Q: What surface of the target does this binder cover? The target is a Tudor domain-containing protein from Caenorhabditis, and the design is a 64-residue minibinder.

Target sequence: MDSSEEIRVGTLVSAKSAAKGWCEARVDKIHERVDLTVRFQESPFSKETLRVEFNPDYKSGMFKKFIIRKREILCRISTIENQRTEYGIQFPDEYRWLSRRDFIIRSDDTTNKKRKNVATERSLRAEKRNKKK

Starting binder: SNDVYISDKIFDKFLEKFFTKKQIKIIFKNPKMFFYAVLAAYKYIQDGEKEGIKKLKKELKKLQ

This is the structural model for those sequences.
């Protein structure tokens, strides 16, 4: 078992916040999510992509409503695509849904990962010099 | 069953965070602007996306 790849609720990570770049955060949720393409049935009749939790009841042609302040905004699902695992990441002042590639597991071994990455980078750089410059 | 609910309180806080009182008045007065505001709020709350906020500010400038 690769312990550096174990991710569960509570895992500490370094992740990119929308506001402040890379910072410390925690995995709060792990969900299957999908991209819905929807077409709004009212002005401006726009087509939008929404990222939502997977729901087996979703299908093309189904209607969805946004309900806010007793107003309803109707849209119709065109496509349901890109089912994937996403991670709800809790930052101190922010919450984001990220893919696995958008964060790094924090551990007592972060120094070891840093050393390994530097060594790999140096090896690649040395190879490029030897080959041609 | 497939409805999306956004809390009025959360929506109002979103508007106050990113828009002026004049802009908010326009948003509630104009169905198109209200639509953009709901989408911007949803995407920001769900995913931290600010693209919809920028688009809405651009559209509001056309009405001012």
């Amino acid at each position: 078992m690769d312990s550096s790849e174990e991710i569960r609720v509570g895992t500490l990570v370094s992740a990119k916040s929308a506001a402040k770049g890379w910072c410390e955060a925690r995995v709060d949720k792990i969900h299957e999510r999908v991209d819905l393409t929807v077409r709004f049935q009212e002005s401006p009749f726009s087509k939008e992509t929404l990222r939502v939790e997977f729901n087996p009841d979703y299908k093309s042609g189904m209607f969805k409503k946004f309900i806010i302040r007793k107003r309803e905004i109707l849209c119709r699902i065109s496509t349901i695509e890109n089912q994937r695992t996403e991670y709800g990441i809790q930052f101190p002042d922010e919450y984001r849904w990220l893919s696995r590639r958008d964060f790094i597991i924090r551990s007592d071994d972060t120094t070891n990962k840093k050393r390994k990455n530097v060594a790999t980078e140096r090896s690649l750089r040395a190879e490029k010099r030897n080959k041609k410059k | 069953s497939n409805d999306v609910y956004i809390s009025d309180k959360i929506f109002d806080k979103f508007l106050e965070k990113f828009f002026t009182k004049k802009q908010i008045k326009i948003i509630f007065k104009n169905p198109k602007m209200f639509f953009y505001a709901v989408l911007a709020a949803y995407k920001y709350i769900q995913d931290g996306e600010k693209e919809g906020i920028k688009k809405l500010k651009k559209e509001l400038k056309k009405l001012q």

A: It covers a mostly beta-stranded surface. The binder's first strand pairs with the target's backbone at K65 and I67, while its third helix lies across target F40, F66, I68 and I73. Charged target residues, including R33, E48, R51 and R69, border that hydrophobic patch. All structures and outcomes here are computed, not measured. Each candidate makes substitutions in the best binder so far, the parent sequence, and is compared with it.

Q: Does V4E+F35P+Q46A give better predicted affinity than the starting sequence has?

A: No, poorer predicted affinity. Binder V4 pairs with target K65 and I67 and rests against F66, whereas E4 makes no lasting contact. Binder F35 reaches target F40, P44, S46 and I73, but P35 keeps only I73. Binder Q46 has only faint contacts to lose. The binder shifts, plausibly because both strand and helix are disturbed.

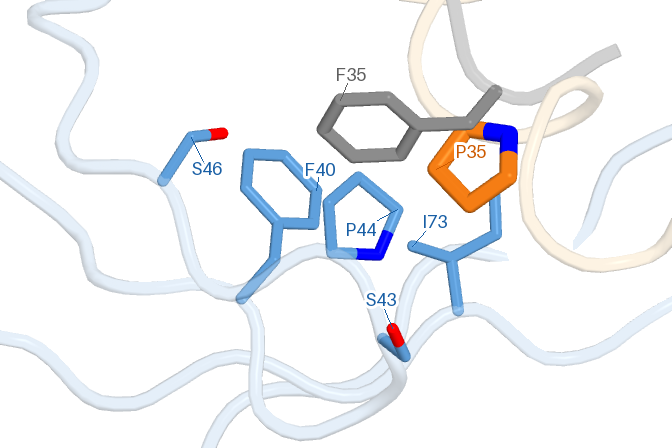
F35P near target F40, P44, S46 and I73, with the old side chain gray, the new one orange and target residues blue. These views use one predicted model apiece and draw its polar contacts as dashes; some don't hold up in repeat predictions, and the text doesn't count them.

Q: The D3L+V4E+L39P candidate and the parent sequence are predicted to bind about equally. True or false?

A: False; it is predicted to bind far worse, and cannot be placed reliably. In the parent, binder D3 and V4 lie along target K65 to I67, and binder L39 meets target F40 and E48. Glutamate is a poorer strand former than valine and proline disrupts helices, so either could contribute.

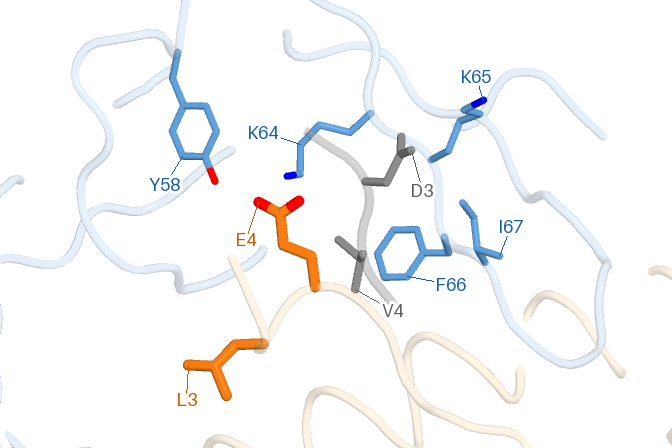
V4E and D3L overlaid on the parent's pose, beside target K65, F66 and I67.

Q: In the computational model, does V4I+I6R+K43L tighten or loosen the complex?

A: It loosens the modelled complex greatly, leaving no dependable arrangement. V4I is conservative, but I6R puts a charge where isoleucine touches target I68, and K43L removes a salt bridge to target E48. Their separate costs are unknown.

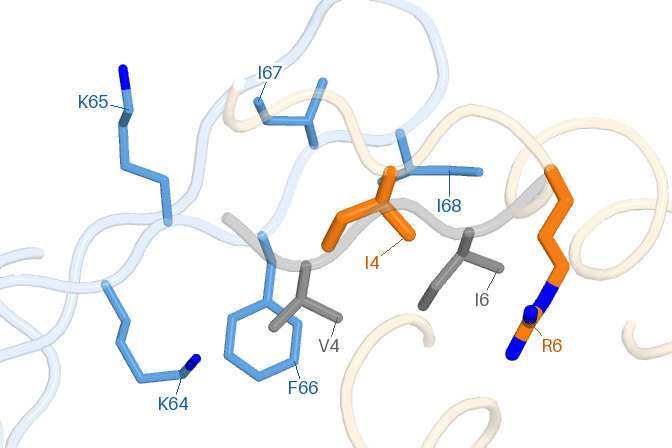
V4I and I6R overlaid on the parent's pose, beside target K65, F66, I67 and I68.

Q: Which direction does predicted affinity move with D3Y+D8M+Y42M?

A: Sharply downward, and the new contacts are uncertain. In the parent, binder D3 touches target K65 and I67, binder D8 hydrogen-bonds to the backbone of target R69, and binder Y42 covers target L50 and F66. Methionine offers neither aspartate's hydrogen bonding nor tyrosine's ring, which may explain the drop.

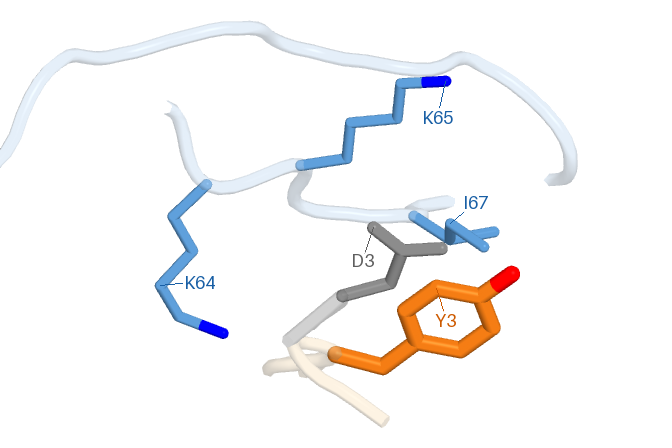
D3Y beside target K64, K65 and I67.

Q: How would you characterise the predicted outcome of F35L+Y36F+D47E?

A: Essentially unchanged binding, so the parent stays. Binder L35 keeps target F40 and I73 but loses P44 and S46, and binder F36 also lets go of target P44. Binder E47 retains the salt bridge to target R51, though not R33. This suggests that the contacts around target P44 are dispensable here.

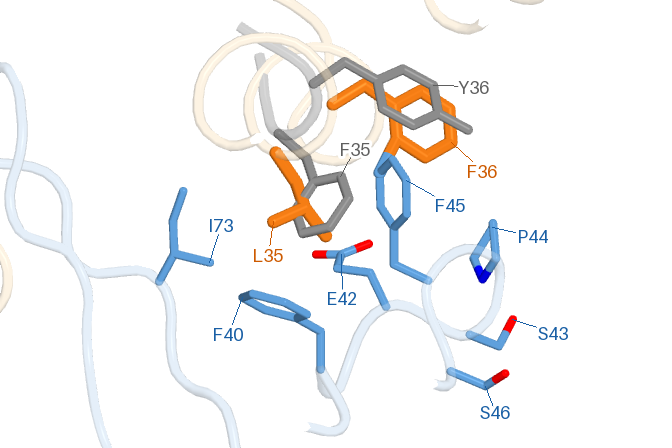
F35L and Y36F near target F40, P44, S46 and I73.

Q: Is N2D+D3N+D47N expected to improve binding, or is it a liability?

A: It improves predicted binding and becomes the parent sequence. Binder D2 settles against target K64, which asparagine only grazes, while binder N3 keeps target I67 but loses K65. Binder N47 trades salt bridges for hydrogen bonds to target R33 and the backbone of R51. An acid may suit the lysines near position 2, but no single substitution can take the credit.

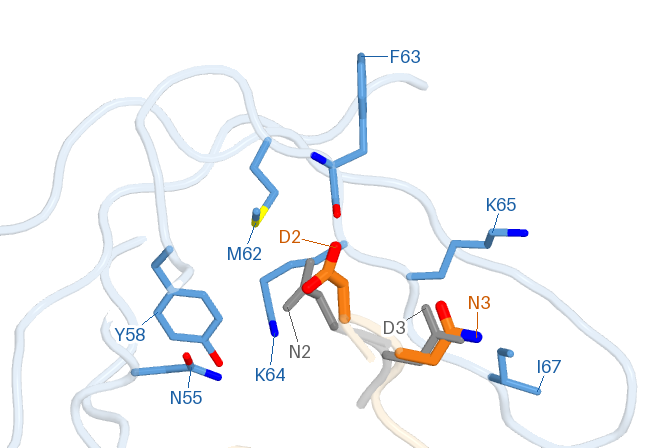
N2D and D3N near target Y58, K64, K65 and I67.

Q: Does D8P+F28Q+K32D give better predicted affinity than this new parent has?

A: No, far poorer predicted affinity, with no trustworthy placement. Binder D8 and F28 both touch target R69 in the parent, while binder K32 only brushes target P44. Losing the aspartate and the aromatic ring together could undo the hold around that arginine.

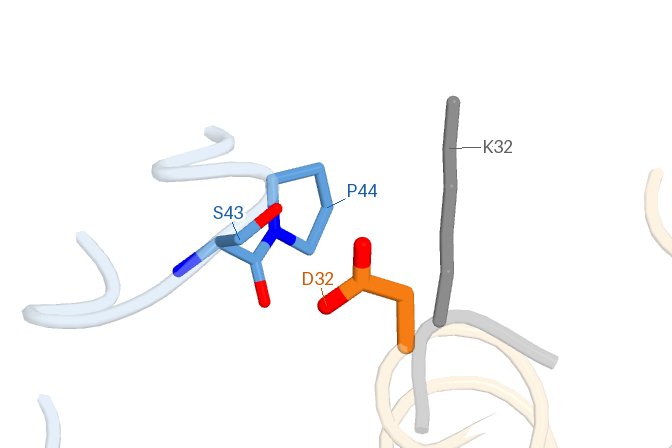
K32D overlaid on the parent's pose, near target S43 and P44.

Q: True or false: F18N and the parent sequence bind about equally in the model?

A: True, about equally, and the parent is kept. Neither side chain at this position in the binder's first helix engages the target. Elsewhere, binder F35 loses target P44 at no evident cost.

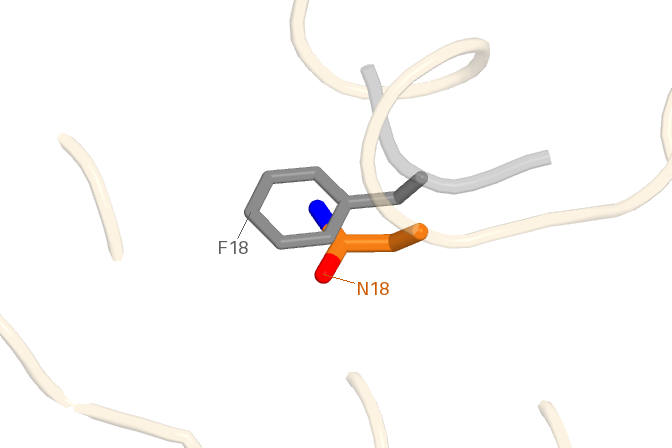
F18N, with no target residue close enough to draw.

Q: Does I10D+F19Y+Q46E tighten or loosen the modelled complex?

A: It tightens it, and all three substitutions carry forward. Binder positions 10 and 19 make no consistent target contact before or after. Binder Q46 has a backbone hydrogen bond to target W97, whereas E46 only skims target R33 and W97. These contacts do not explain the gain.

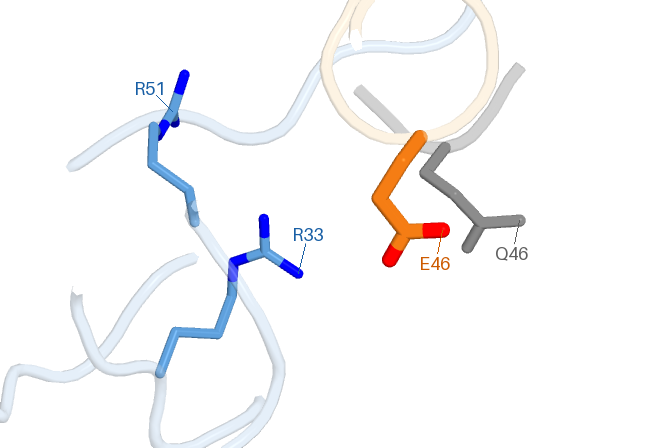
Q46E near target R33 and R51.

Q: Which way does computed affinity move with F28K?

A: Steeply downward. F28, in the binder's second helix, lies against target R69 and makes a backbone hydrogen bond to R71. Lysine instead brings a positive charge close to that same R69, so repulsion is a likely cause. Binder F34 also loses target I68 and I73.

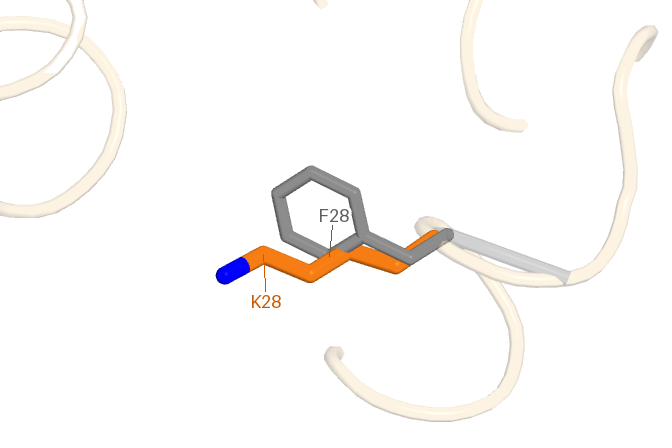
F28K with the old binder overlaid on the new pose and no target residue close enough to draw.

Q: What is the predicted binding outcome of A41F?

A: Improved binding, making this the parent sequence. Neither alanine nor phenylalanine at this third-helix position holds a target contact. Elsewhere, binder S1 gains target F63, and binder D2 gains hydrogen bonds to target Y58 and the F63 backbone, although binder V38 loses target F66. The larger side chain may act indirectly, by adjusting the binder's own packing.

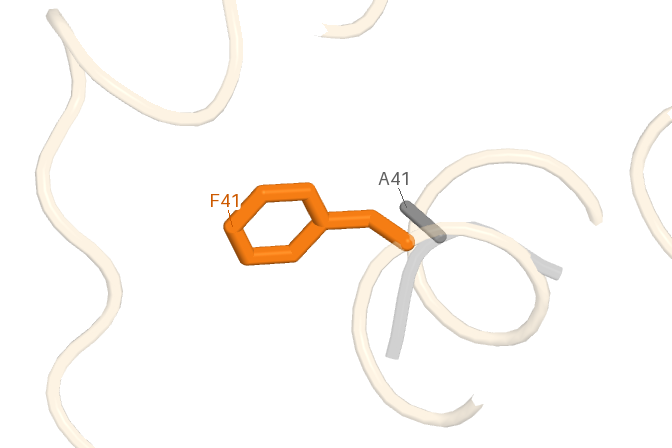
A41F, with no target residue near enough to show.

Q: Does F11Y improve predicted binding, or is it a liability?

A: Neither; it is neutral in the model and is not adopted. Both rings reach from the binder's first helix to target I68, and the hydroxyl adds no contact.

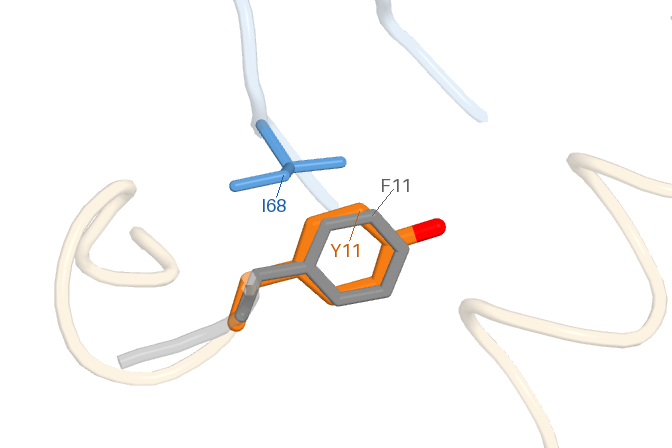
F11Y beside target I68.

Q: Does F11M give better predicted affinity than the parent has?

A: No, about equal predicted affinity, so F11 stays. Methionine still meets target I68, though binder S1 loses target F63. Hydrophobic contact here apparently does not require a ring.

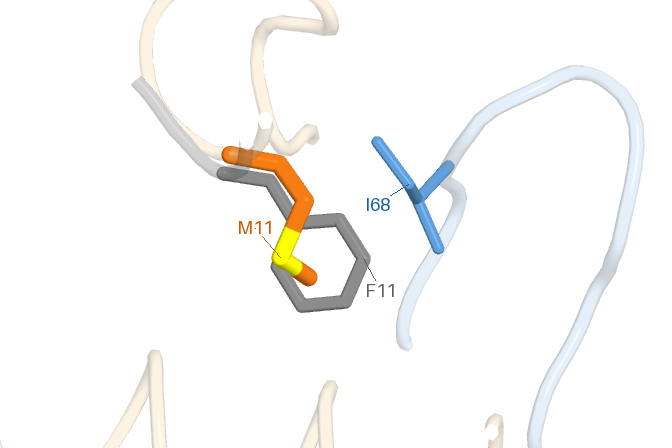
F11M beside target I68.

Q: D2W and the parent sequence are expected to bind about equally. True or false?

A: False; the candidate is expected to bind worse. Binder D2 makes a salt bridge to target K64, a hydrogen bond to Y58, and backbone bonds with F63 and K65. Tryptophan keeps only the K65 bond and leans on target D57 and M62. Its bulk seems a poor replacement for that polar network.

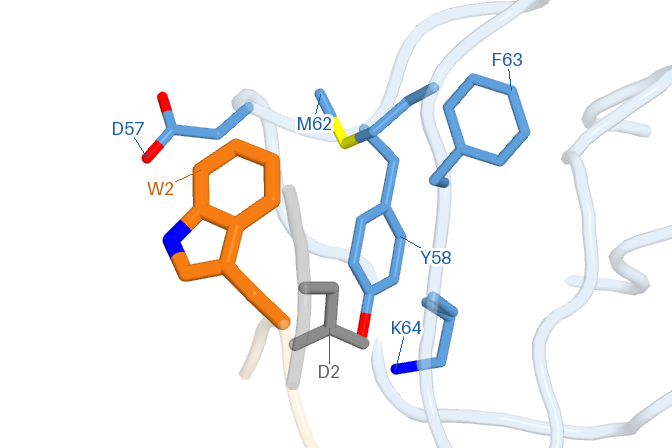
D2W among target D57, Y58, M62, F63 and K64.

Q: In the model, does F34Y+L39K+E49D tighten or loosen the complex?

A: It loosens it severely, and no credible bound structure emerges. In the parent, binder F34 meets target I68, R71 and I73, binder L39 meets target F40 and E48, and binder E49 forms a salt bridge with target R51. Added polarity on the hydrophobic patch could be responsible, as could the shorter acid.

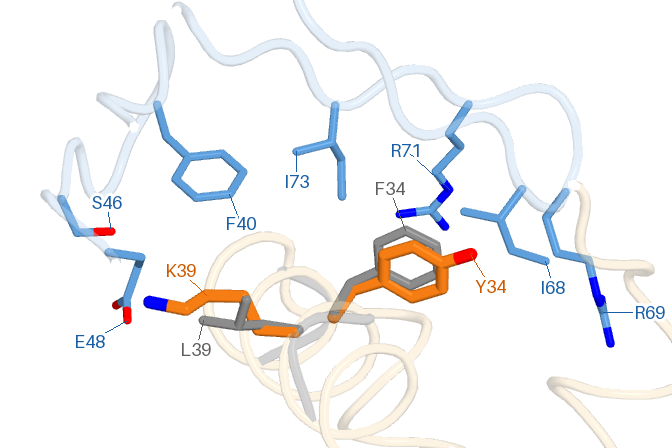
F34Y and L39K overlaid on the parent's pose, near target F40, E48, I68, R71 and I73.

Q: Which direction does predicted affinity move with F34Y alone?

A: Far downward. Tyrosine keeps target I68, R71 and I73 and adds R69, but the binder shifts. Binder S1 loses target F63, and binder V38 loses target I68. The site seems unable to house the hydroxyl without displacement, so this substitution could suffice to explain the previous candidate.

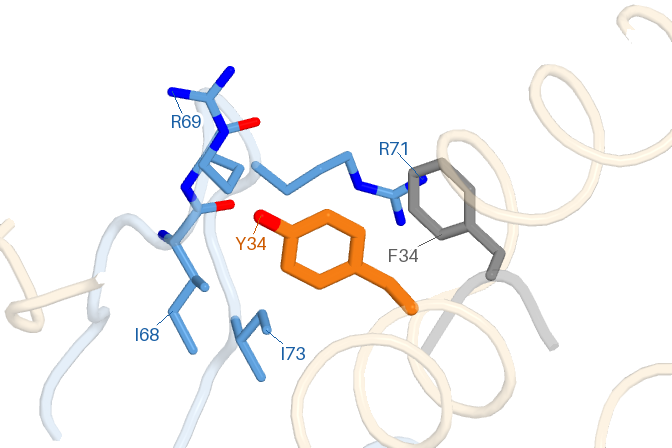
F34Y among target I68, R69, R71 and I73.

Q: How would you characterise the computed outcome of D8W+F35S+K43L?

A: Greatly impaired binding, with a structure too uncertain to interpret. The candidate removes the side chains that hydrogen-bond to target R69, cover target F40, P44 and I73, and form a salt bridge with target E48. Any of these losses could matter.

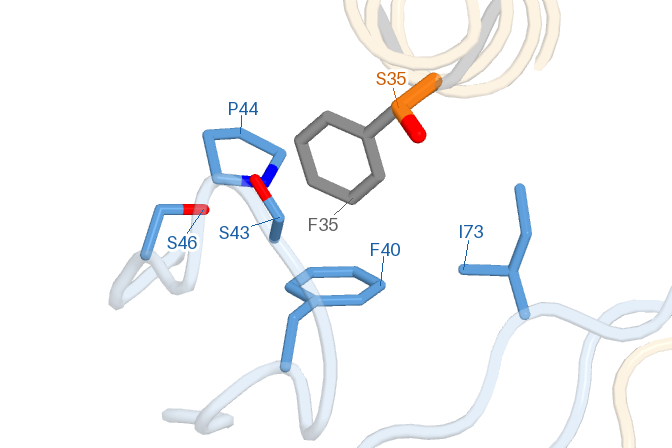
F35S overlaid on the parent's pose, near target F40, P44 and I73.

Q: Is F35D+N47D+G48Y predicted to improve binding, or is it a liability?

A: It is a large predicted liability. Binder D35 keeps target I73 but loses F40 and P44. Binder D47 regains salt bridges to target R33 and R51 in place of hydrogen bonds, and binder Y48 loses glycine's faint touch on target Y95. Elsewhere, binder V38 moves from target I68 to F66. A charge on the hydrophobic patch is a plausible cause, though it is not isolated.

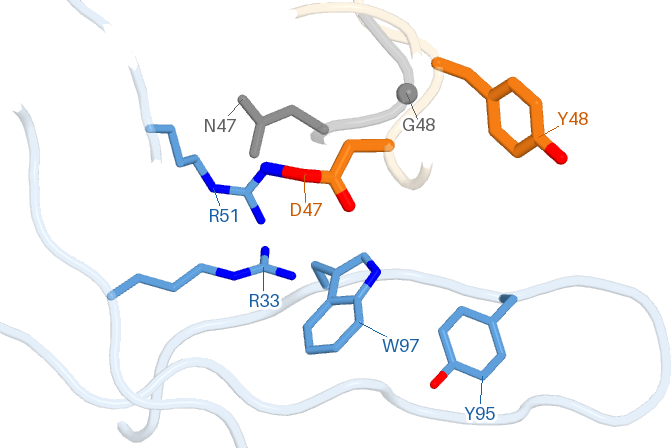
N47D and G48Y near target R33, R51, Y95 and W97.

Q: Which design is best overall?

A: The one carrying N2D+D3N+I10D+F19Y+A41F+Q46E+D47N. It is predicted to bind far better than the start, and its interface is modelled with confidence.

Final binder: SDNVYISDKDFDKFLEKFYTKKQIKIIFKNPKMFFYAVLAFYKYIENGEKEGIKKLKKELKKLQ

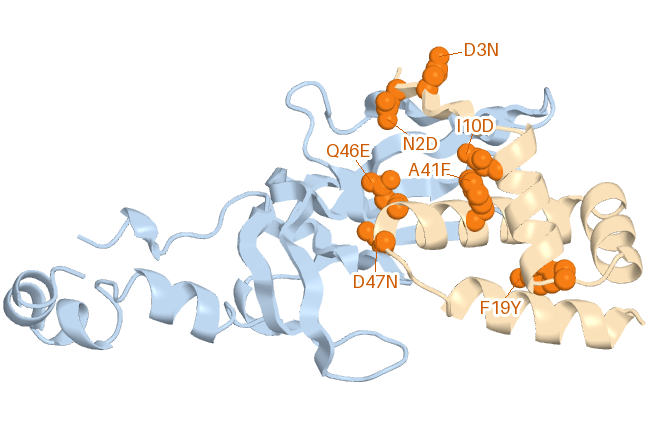
The whole final complex, with the target pale blue, the binder pale orange and side chains that differ from the start as orange spheres.

Q: What does this target want from a binder?

A: The predictions favor a strand that pairs with target F63, K65 and I67. Aspartate suits binder position 2 better than tryptophan, engaging target Y58 and K64, and hydrophobic V4 and I6 continue the binder's strand.

They also favor nonpolar cover for target F40, F66, I68 and I73, supplied by binder F34, F35, V38, L39 and the ring of Y42, with binder F28 against target R69. Single substitutions give the clearest warnings: avoid lysine at binder position 28 and tyrosine at 34. Binder position 11 accepts tyrosine or methionine, position 35 appears to accept leucine, and phenylalanine at 41 helps without direct contact.

At the rim, the favored design pairs binder D8 and D12 with target R69, binder K43 with target E48, binder N47 with target R33 and R51, and binder E49 with target R51. Candidates that strip the polar side chains from binder positions 8 or 43, or put charge or proline at 4, 6, 35 or 39, are predicted to bind worse, although that evidence comes only from combined substitutions.